# Interface mutations in a minibinder designed against a Rhodobacterales acyl dehydratase

Target acyl dehydratase: MFFEDFTMDFEFQTSSRKISKKEILNFALEWDPQSFHIDEVAAQQSPYGGIIASGWQTLLVAFKLILDTKLFSESSIGSPGMNYVKWILPVRPDNSLQVFGKVVSCKKSKSKPDRGFVNIAYSVIRNKDELVCSYEATHLLWCRNN

Starting minibinder, 72 residues: GDAAVAASISTAIDLFLRVIESRYRRWLAQGGDDDDDDDDDDVISEAQFQSSLRQYRRLKRAVANGEPLYVQ

Backbone model:
Amino acid sequence: MFFEDFTMDFEFQTSSRKISKKEILNFALEWDPQSFHIDEVAAQQSPYGGIIASGWQTLLVAFKLILDTKLFSESSIGSPGMNYVKWILPVRPDNSLQVFGKVVSCKKSKSKPDRGFVNIAYSVIRNKDELVCSYEATHLLWCRNN
Amino acid sequence: GDAAVAASISTAIDLFLRVIESRYRRWLAQGGDDDDDDDDDDVISEAQFQSSLRQYRRLKRAVANGEPLYVQ
């Protein structure tokens, strides 16, 4: 889809993806080696009561699910940022994640009329029924027929 | 600004509500019991729906009061 196709209040959803314990540990050992992400005993003694995924991994999994929709594949020029990220609930081994998006702003570029900015509010849901993360991303997209 | 961020967070929380309502209505349409075997779908039971409604209400209140969304 191109900039013009993302109208205000446009909604979409991704497929679901299961997050294994193995991938949680592998990611955290490299990128977020806090005890409650990597050490079973320490995690059990933590307020979380067990291993939880890094919040950064949740964002990366969510982004991959969004890209897998192919909605942005022909038009994306990248992203200038996110307006907020809120981690709300932990993601646990064998949880399934799914992302829901809603367009909250559409603005054509003033200086470059061949592209525009689309802001999308995202809800990341675990196991069909719990909100684990909320964030808003800005997508820089080509206009159609530029 | 801060008002636009609060509105965007509220939009994401309201999207969550619509998702769980849709999944609950689908569960009711299938007969309202666990007769469909578990994990197969985008359905949630009455108990799951009531739990998700409690999360929704808490999050809406937290946004309105400027409180953290994180749960300990």

The site lay across the target's β-strands and adjoining loops. Binder helix 1 ran from target Tyr84, over Phe100 and Ile125, toward Lys128 and Asp129. Helix 2 met target Asp129 and Leu131, the loop between the helices approached target Lys128, and the binder's tail lay beside target Ile88.

All structures and binding outcomes here were predictions, with no measurements behind them. Each variant was made from, and compared with, the best design up to that point, called the working design. Residues belong to the binder unless identified as the target's.

## Helix 1 and its supporting contacts

The Ser8Gln/Val43Ala variant was built from the starting design and was predicted to be the weaker binder. Ser8 had rested against target Tyr84 and hydrogen-bonded to it and to target Glu136, whereas Val43, in the loop, only grazed target Lys128. The variant could not be placed reliably. Glutamine may have been too long for the serine's niche, although the mutations were not separated.

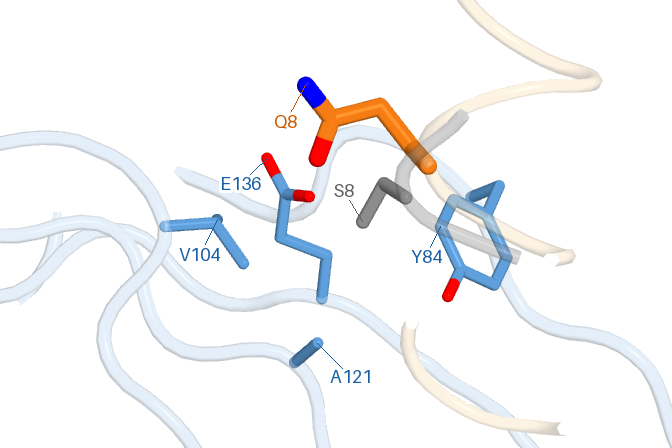
Ser8Gln, with the old side chain in gray, the new one in orange, and target Tyr84, Val104, Ala121 and Glu136 in blue. Here and below, any dashes link polar atoms that lie close in one sampled model; the description keeps to bonds found in a majority of the models.

In the presence of Ser8Met and Arg23Gln, predicted binding was greatly diminished. Arg23 had lain along target Lys128, hydrogen-bonding to its backbone and to target Gln98. No dependable complex emerged. Methionine lacks serine's hydroxyl and glutamine lacks arginine's reach and charge, so either mutation could have loosened helix 1.

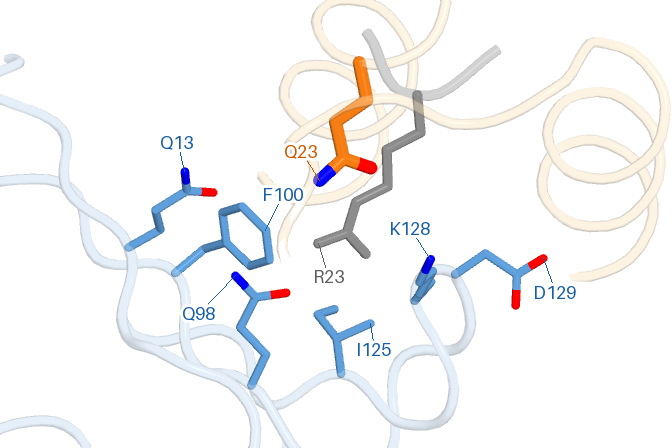
Arg23Gln beside target Gln98, Phe100, Ile125 and Lys128.

The Arg18His/Gln55Arg variant was expected to bind far less strongly. Arg18 had formed a salt bridge with target Glu11, and Gln55, on helix 2, had touched target Leu131 and hydrogen-bonded to its backbone. The new arrangement was uncertain, but a short, largely neutral histidine would be a poor partner for glutamate, and arginine might overshoot the backbone contact.

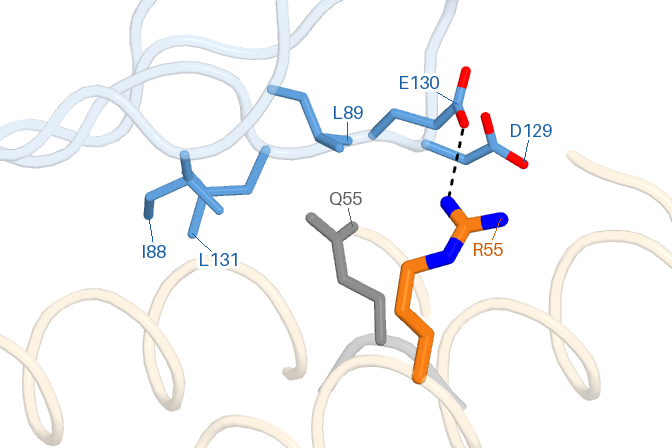
Gln55Arg near target Ile88, Glu130 and Leu131.

The binder with Arg18Lys and Gln48Asn was predicted to bind much less avidly than the working design. Lysine kept the charge that had paired with target Glu11, and Gln48, on helix 2, had only brushed target Asp129. These contacts did not explain so large a loss, and the variant gave no trustworthy structure to examine.

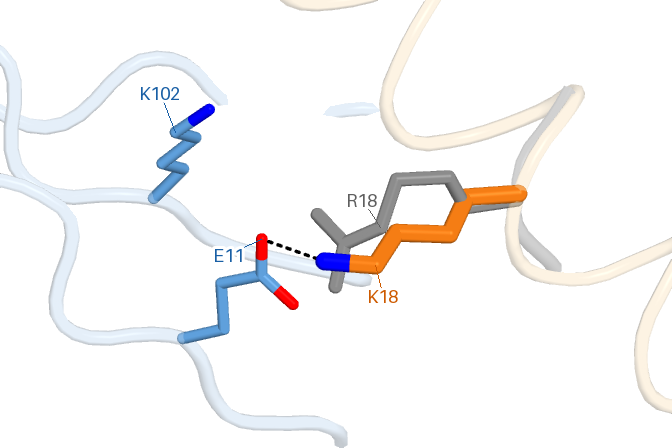
Arg18Lys with target Glu11 and Lys102.

Leu15Lys was a large regression from the working design in predicted binding. Leu15, midway along helix 1, had sat on target Phe100 and Gly101. Although the variant's position was unresolved, this single mutation isolated the loss to residue 15, plausibly because it put a charge on a surface better matched by a branched hydrocarbon. The starting sequence remained the working design.

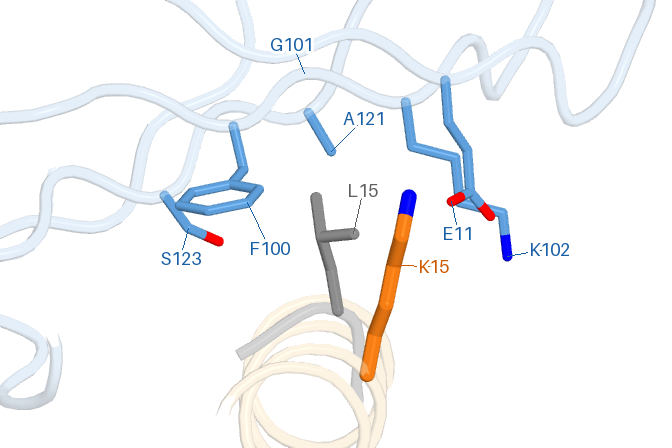
Leu15Lys among target Glu11, Phe100, Gly101 and Lys102.

## The strands beneath helix 1, and the tail

The Ile9Gln variant was computed to be the stronger binder and became the working design. Ile9 had contacted target Tyr84 and Lys86. Gln9 kept the packing and backbone hydrogen bond to the tyrosine but left the lysine, while Leu59 on helix 2 gained contact with target Ile88. A polar amide may have suited this lysine-bordered edge better than isoleucine did.

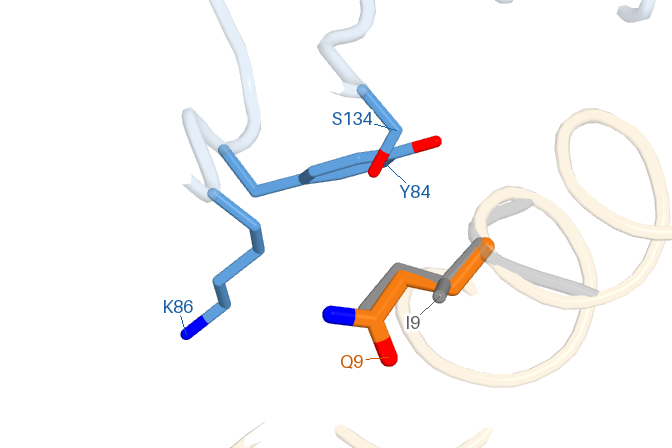
Ile9Gln beside target Tyr84, Lys86 and Ser134.

With Ser8Phe and Arg18Tyr present, modelled binding appeared sharply diminished. No reliable pose was obtained. Phenylalanine could not reproduce the side-chain hydrogen bonds of Ser8 to target Tyr84 and Glu136, nor could tyrosine replace the salt bridge to target Glu11. Lost polar pairing, added bulk or both may have been responsible.

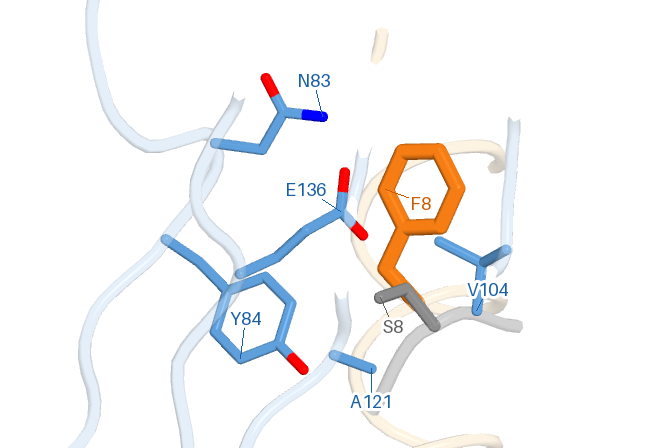
Ser8Phe among target Asn83, Tyr84, Val104 and Glu136.

The Ser8Gln/Ala12Ile/Ile13Val variant was predicted to bind far less strongly. The backbone of Ala12 had hydrogen-bonded to target Ser123, implying a close approach of helix to strand, whereas Ile13 had scarcely reached the target. The bound geometry was left in doubt. Isoleucine at position 12 might have wedged the surfaces apart, but Ser8Gln had already featured in a weaker variant and could have shared the blame.

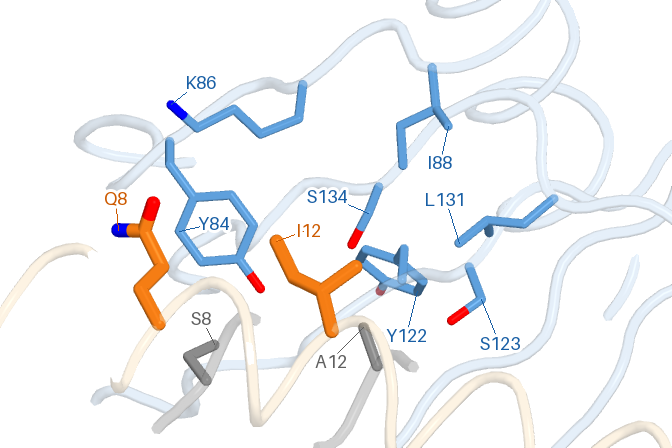
Ala12Ile and Ser8Gln near target Tyr84, Tyr122, Ser123 and Ser134.

The binder with Arg18Lys and Val71Glu was expected to bind more avidly than the working design, and both mutations were carried forward. Lys18 retained the salt bridge to target Glu11 and now packed against that residue, as did Leu15. It also avoided the arginine's close approach to the like-charged target Lys102. In the tail, Glu71 kept valine's contact with target Leu89 and restored a backbone-to-backbone hydrogen bond with target Ile88 seen in the starting design. Either mutation could have helped. The result also cast suspicion on Gln48Asn in the earlier Arg18Lys variant, although the backgrounds differed.

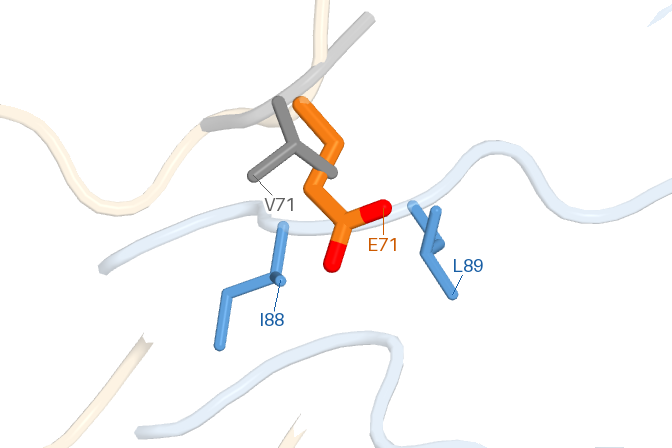
Val71Glu alongside target Ile88 and Leu89.

## The connecting loop and the target's Lys128 turn

Asp41Glu amounted to essentially no change from the working design in predicted binding and was not retained. In the working design Asp41 only skimmed target Lys128, and glutamate did the same. Lengthening an acidic side chain at this peripheral position evidently offered little.

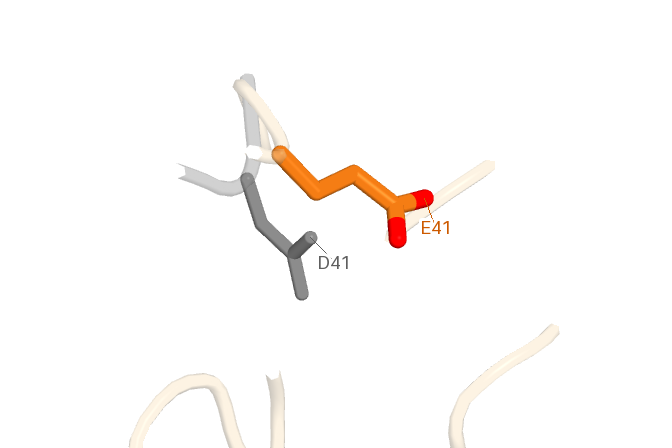
Asp41Glu, with no target residue near enough to be drawn.

The Phe16Leu/Ile44Asn variant, built from the working design, was modelled as the weaker binder. Phe16 had spanned target Ile125, Asp129, Glu130 and Leu131, of which leucine reached only Ile125. Ile44 had leaned on target Lys128 and Asp129, whereas asparagine made no persistent contact. Arg23 also lost its hold on target Lys128, and Lys18 came close to target Lys102. Together, the smaller ring-free residue and the more polar loop appeared to leave the turn poorly covered.

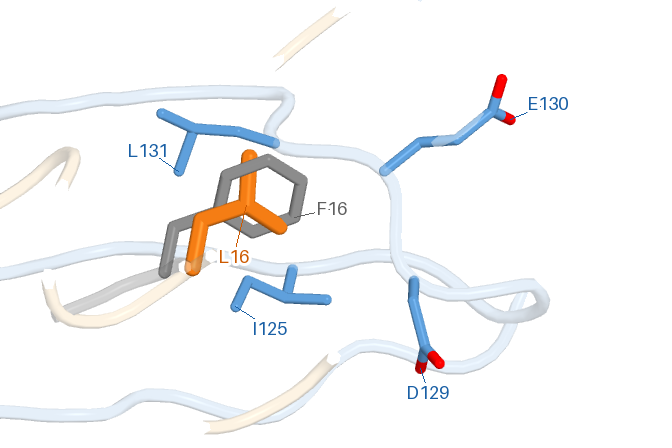
Phe16Leu against target Ile125, Asp129, Glu130 and Leu131.

## The middle of helix 1

In the presence of Leu15Phe, Arg23Gln and Ser52Arg, computed binding was severely diminished. Leu15 had fitted against target Glu11, Phe100 and Gly101, Arg23 had linked target Gln98 and Lys128, and Ser52 on helix 2 had hydrogen-bonded to the backbone of target Asp129. Without a credible complex, crowding at positions 15 or 52 could not be distinguished from loss of the arginine's bonds.

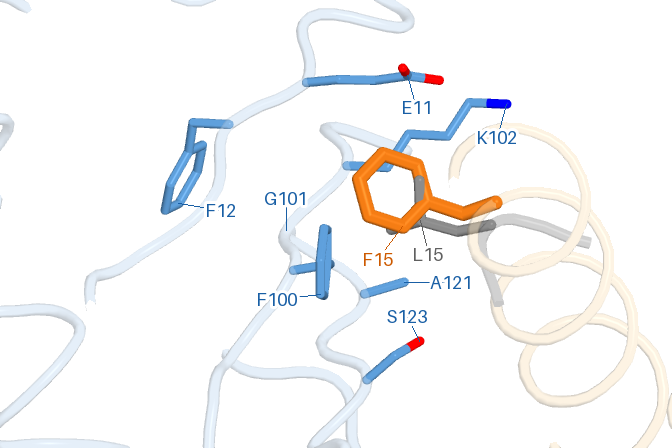
Leu15Phe among target Glu11, Phe12, Phe100 and Gly101.

The Ala12Leu variant was expected to bind much less strongly. Its placement was uncertain, but here position 12 had been changed alone. Because the backbone of Ala12 lay within hydrogen-bonding distance of target Ser123, the likeliest reading was that a large side chain had no room, consistent with the earlier variant containing Ala12Ile.

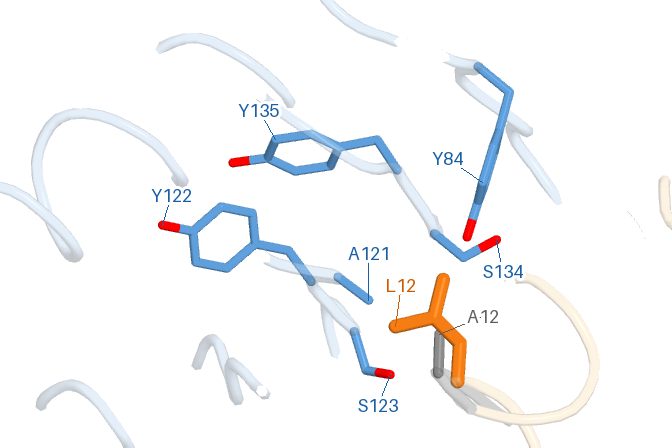
Ala12Leu near target Tyr84, Ala121, Ser123 and Ser134.

The binder with Leu15Gln and Ile44Val was predicted to bind far less avidly than the working design. Gln15 still touched target Glu11 but gave up target Phe100 and Gly101, and the shorter Val44 kept target Lys128 but lost Asp129. Lys18 also ceased to pack against target Glu11. New contacts from Ile20 to target Asp129 and from the Val43 backbone to target Lys128 did not compensate. As with lysine, a polar group at position 15 seemed ill suited to the aromatic patch.

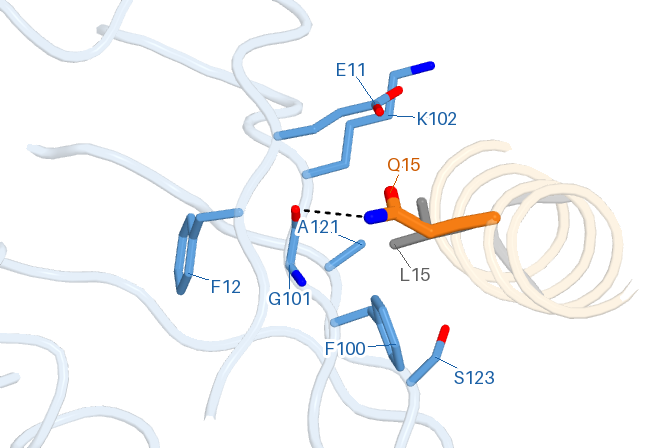
Leu15Gln beside target Glu11, Phe100, Gly101 and Lys102.

Leu15Phe/Arg23Ala/Gln55Asn was a large regression in modelled binding. The variant had no well-defined bound position. Alanine removed the group that had bonded to target Gln98 and Lys128, and asparagine may have fallen short of the backbone of target Leu131. Phenylalanine again accompanied a large loss, suggesting that hydrophobicity alone was insufficient at position 15, although it was only ever tested with Arg23 also replaced.

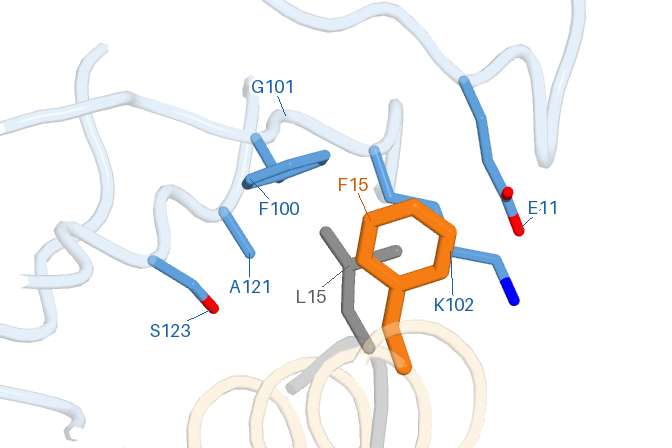
Leu15Phe, with the variant laid onto the earlier design's pose, near target Glu11, Phe100 and Gly101.

The Leu15Ala/Val19Trp/Asp39Tyr variant was computed to be by far the weaker binder than the working design. Ala15 hardly reached target Phe100. Trp19 kept valine's contacts with target Phe100 and Ile125, extended to target Gln98 and hydrogen-bonded to target Gln13, while position 39 remained marginal. Phe16, Asp42 and Gln55 gained contacts too, but Ser8 lost its packing and hydrogen bonds with target Tyr84. Shifting bulk from position 15 to 19 may have tilted the start of the helix off the strands.

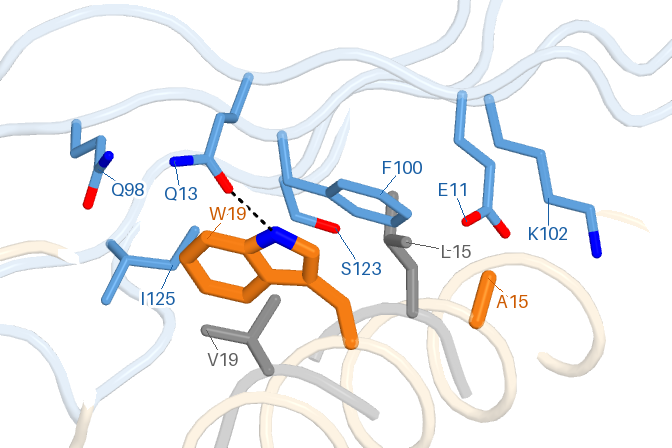
Val19Trp and Leu15Ala with target Gln13, Gln98, Phe100 and Ile125.

## Helix 1 from the strands to the turn

With Arg23Leu present, predicted binding was diminished. Leucine still lay against target Lys128 but could not hydrogen-bond to its backbone or to target Gln98, and Ile44 lost contact with target Asp129. This single mutation suggested that arginine's polar head contributed something that nonpolar packing could not replace.

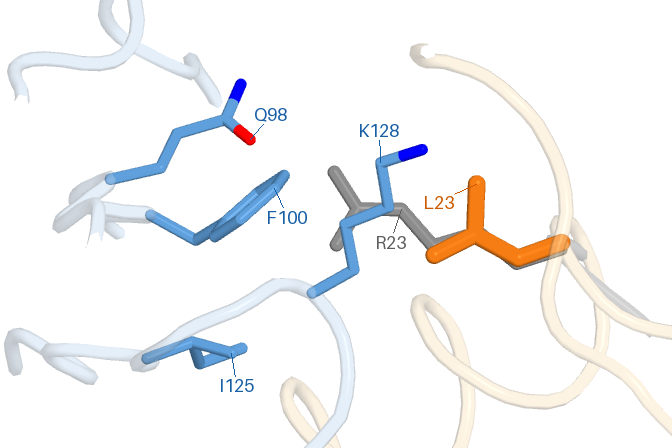
Arg23Leu beside target Gln98, Phe100, Ile125 and Lys128.

The Ala12Gly/Ile20Val/Asp41Ser variant was predicted to bind more strongly and became the working design. Gly12 preserved the backbone hydrogen bond to target Ser123. Val20 settled against target Asp129, which isoleucine had only brushed in the preceding design, and the backbone of Ser41 hydrogen-bonded to target Lys128, where aspartate had made a glancing contact. Glu71 also gained packing against target Ile88. Glycine usually costs helix stability, but smaller side chains may have allowed closer seating here. No single mutation could be credited.

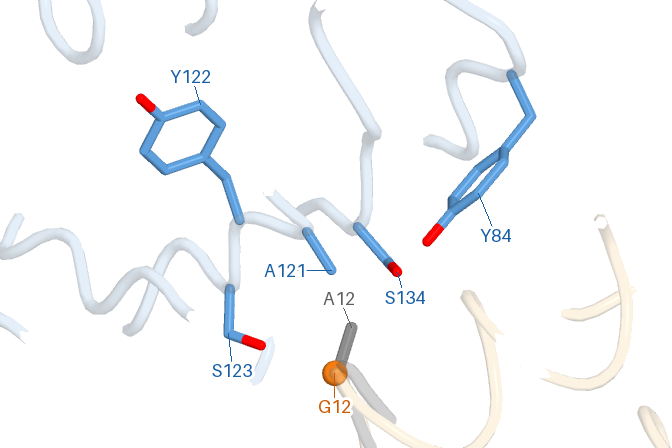
Ala12Gly near target Tyr84, Ala121, Ser123 and Ser134.

## The whole interface

The best design overall carried Ile9Gln, Ala12Gly, Arg18Lys, Ile20Val, Asp41Ser and Val71Glu. It was predicted to bind far better than the starting design, and its interface was modelled with confidence.

Final minibinder: GDAAVAASQSTGIDLFLKVVESRYRRWLAQGGDDDDDDDDSDVISEAQFQSSLRQYRRLKRAVANGEPLYEQ

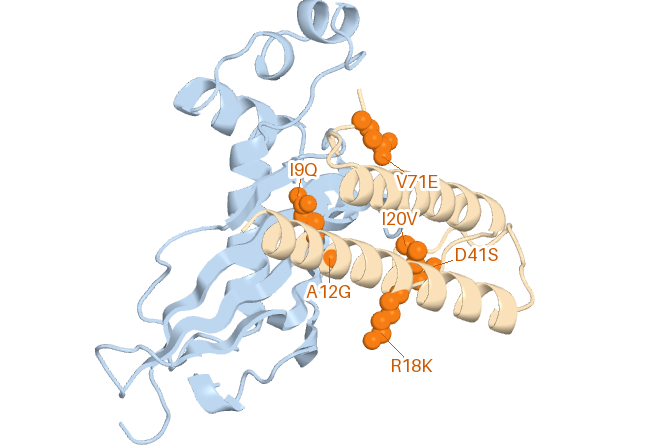
The final complex, with the target in pale blue, the binder in pale orange, and side chains that differ from the start as orange spheres.

The predictions favored a helix lying close against the target's strands, with small residues at its tightest approaches: a hydrogen-bonding serine at position 8, facing target Tyr84 and Glu136, and glycine or alanine at 12, facing target Ser123. Leu15, Phe16 and Val19 supplied the hydrophobic center over target Phe100, Ile125 and Leu131. Around it, the preferred residues were polar: glutamine at 9, a positive charge at 18 for target Glu11, and arginine at 23 for target Gln98 and the Lys128 backbone. Ile44, Gln48, Ser52 and Gln55 enclosed the target's turn and the following strand, while the tail paired with the backbone of target Ile88.

Single mutations argued most directly against bulk at position 12, a lysine at 15 and loss of the polar head at 23. Combined mutations argued, less conclusively, against enlarging Ser8, making any other tested replacement of Leu15, removing the charge at 18, or trimming Phe16 and Ile44. Added contacts at the rim did not rescue variants that gave up the fit of helix 1 on the strands.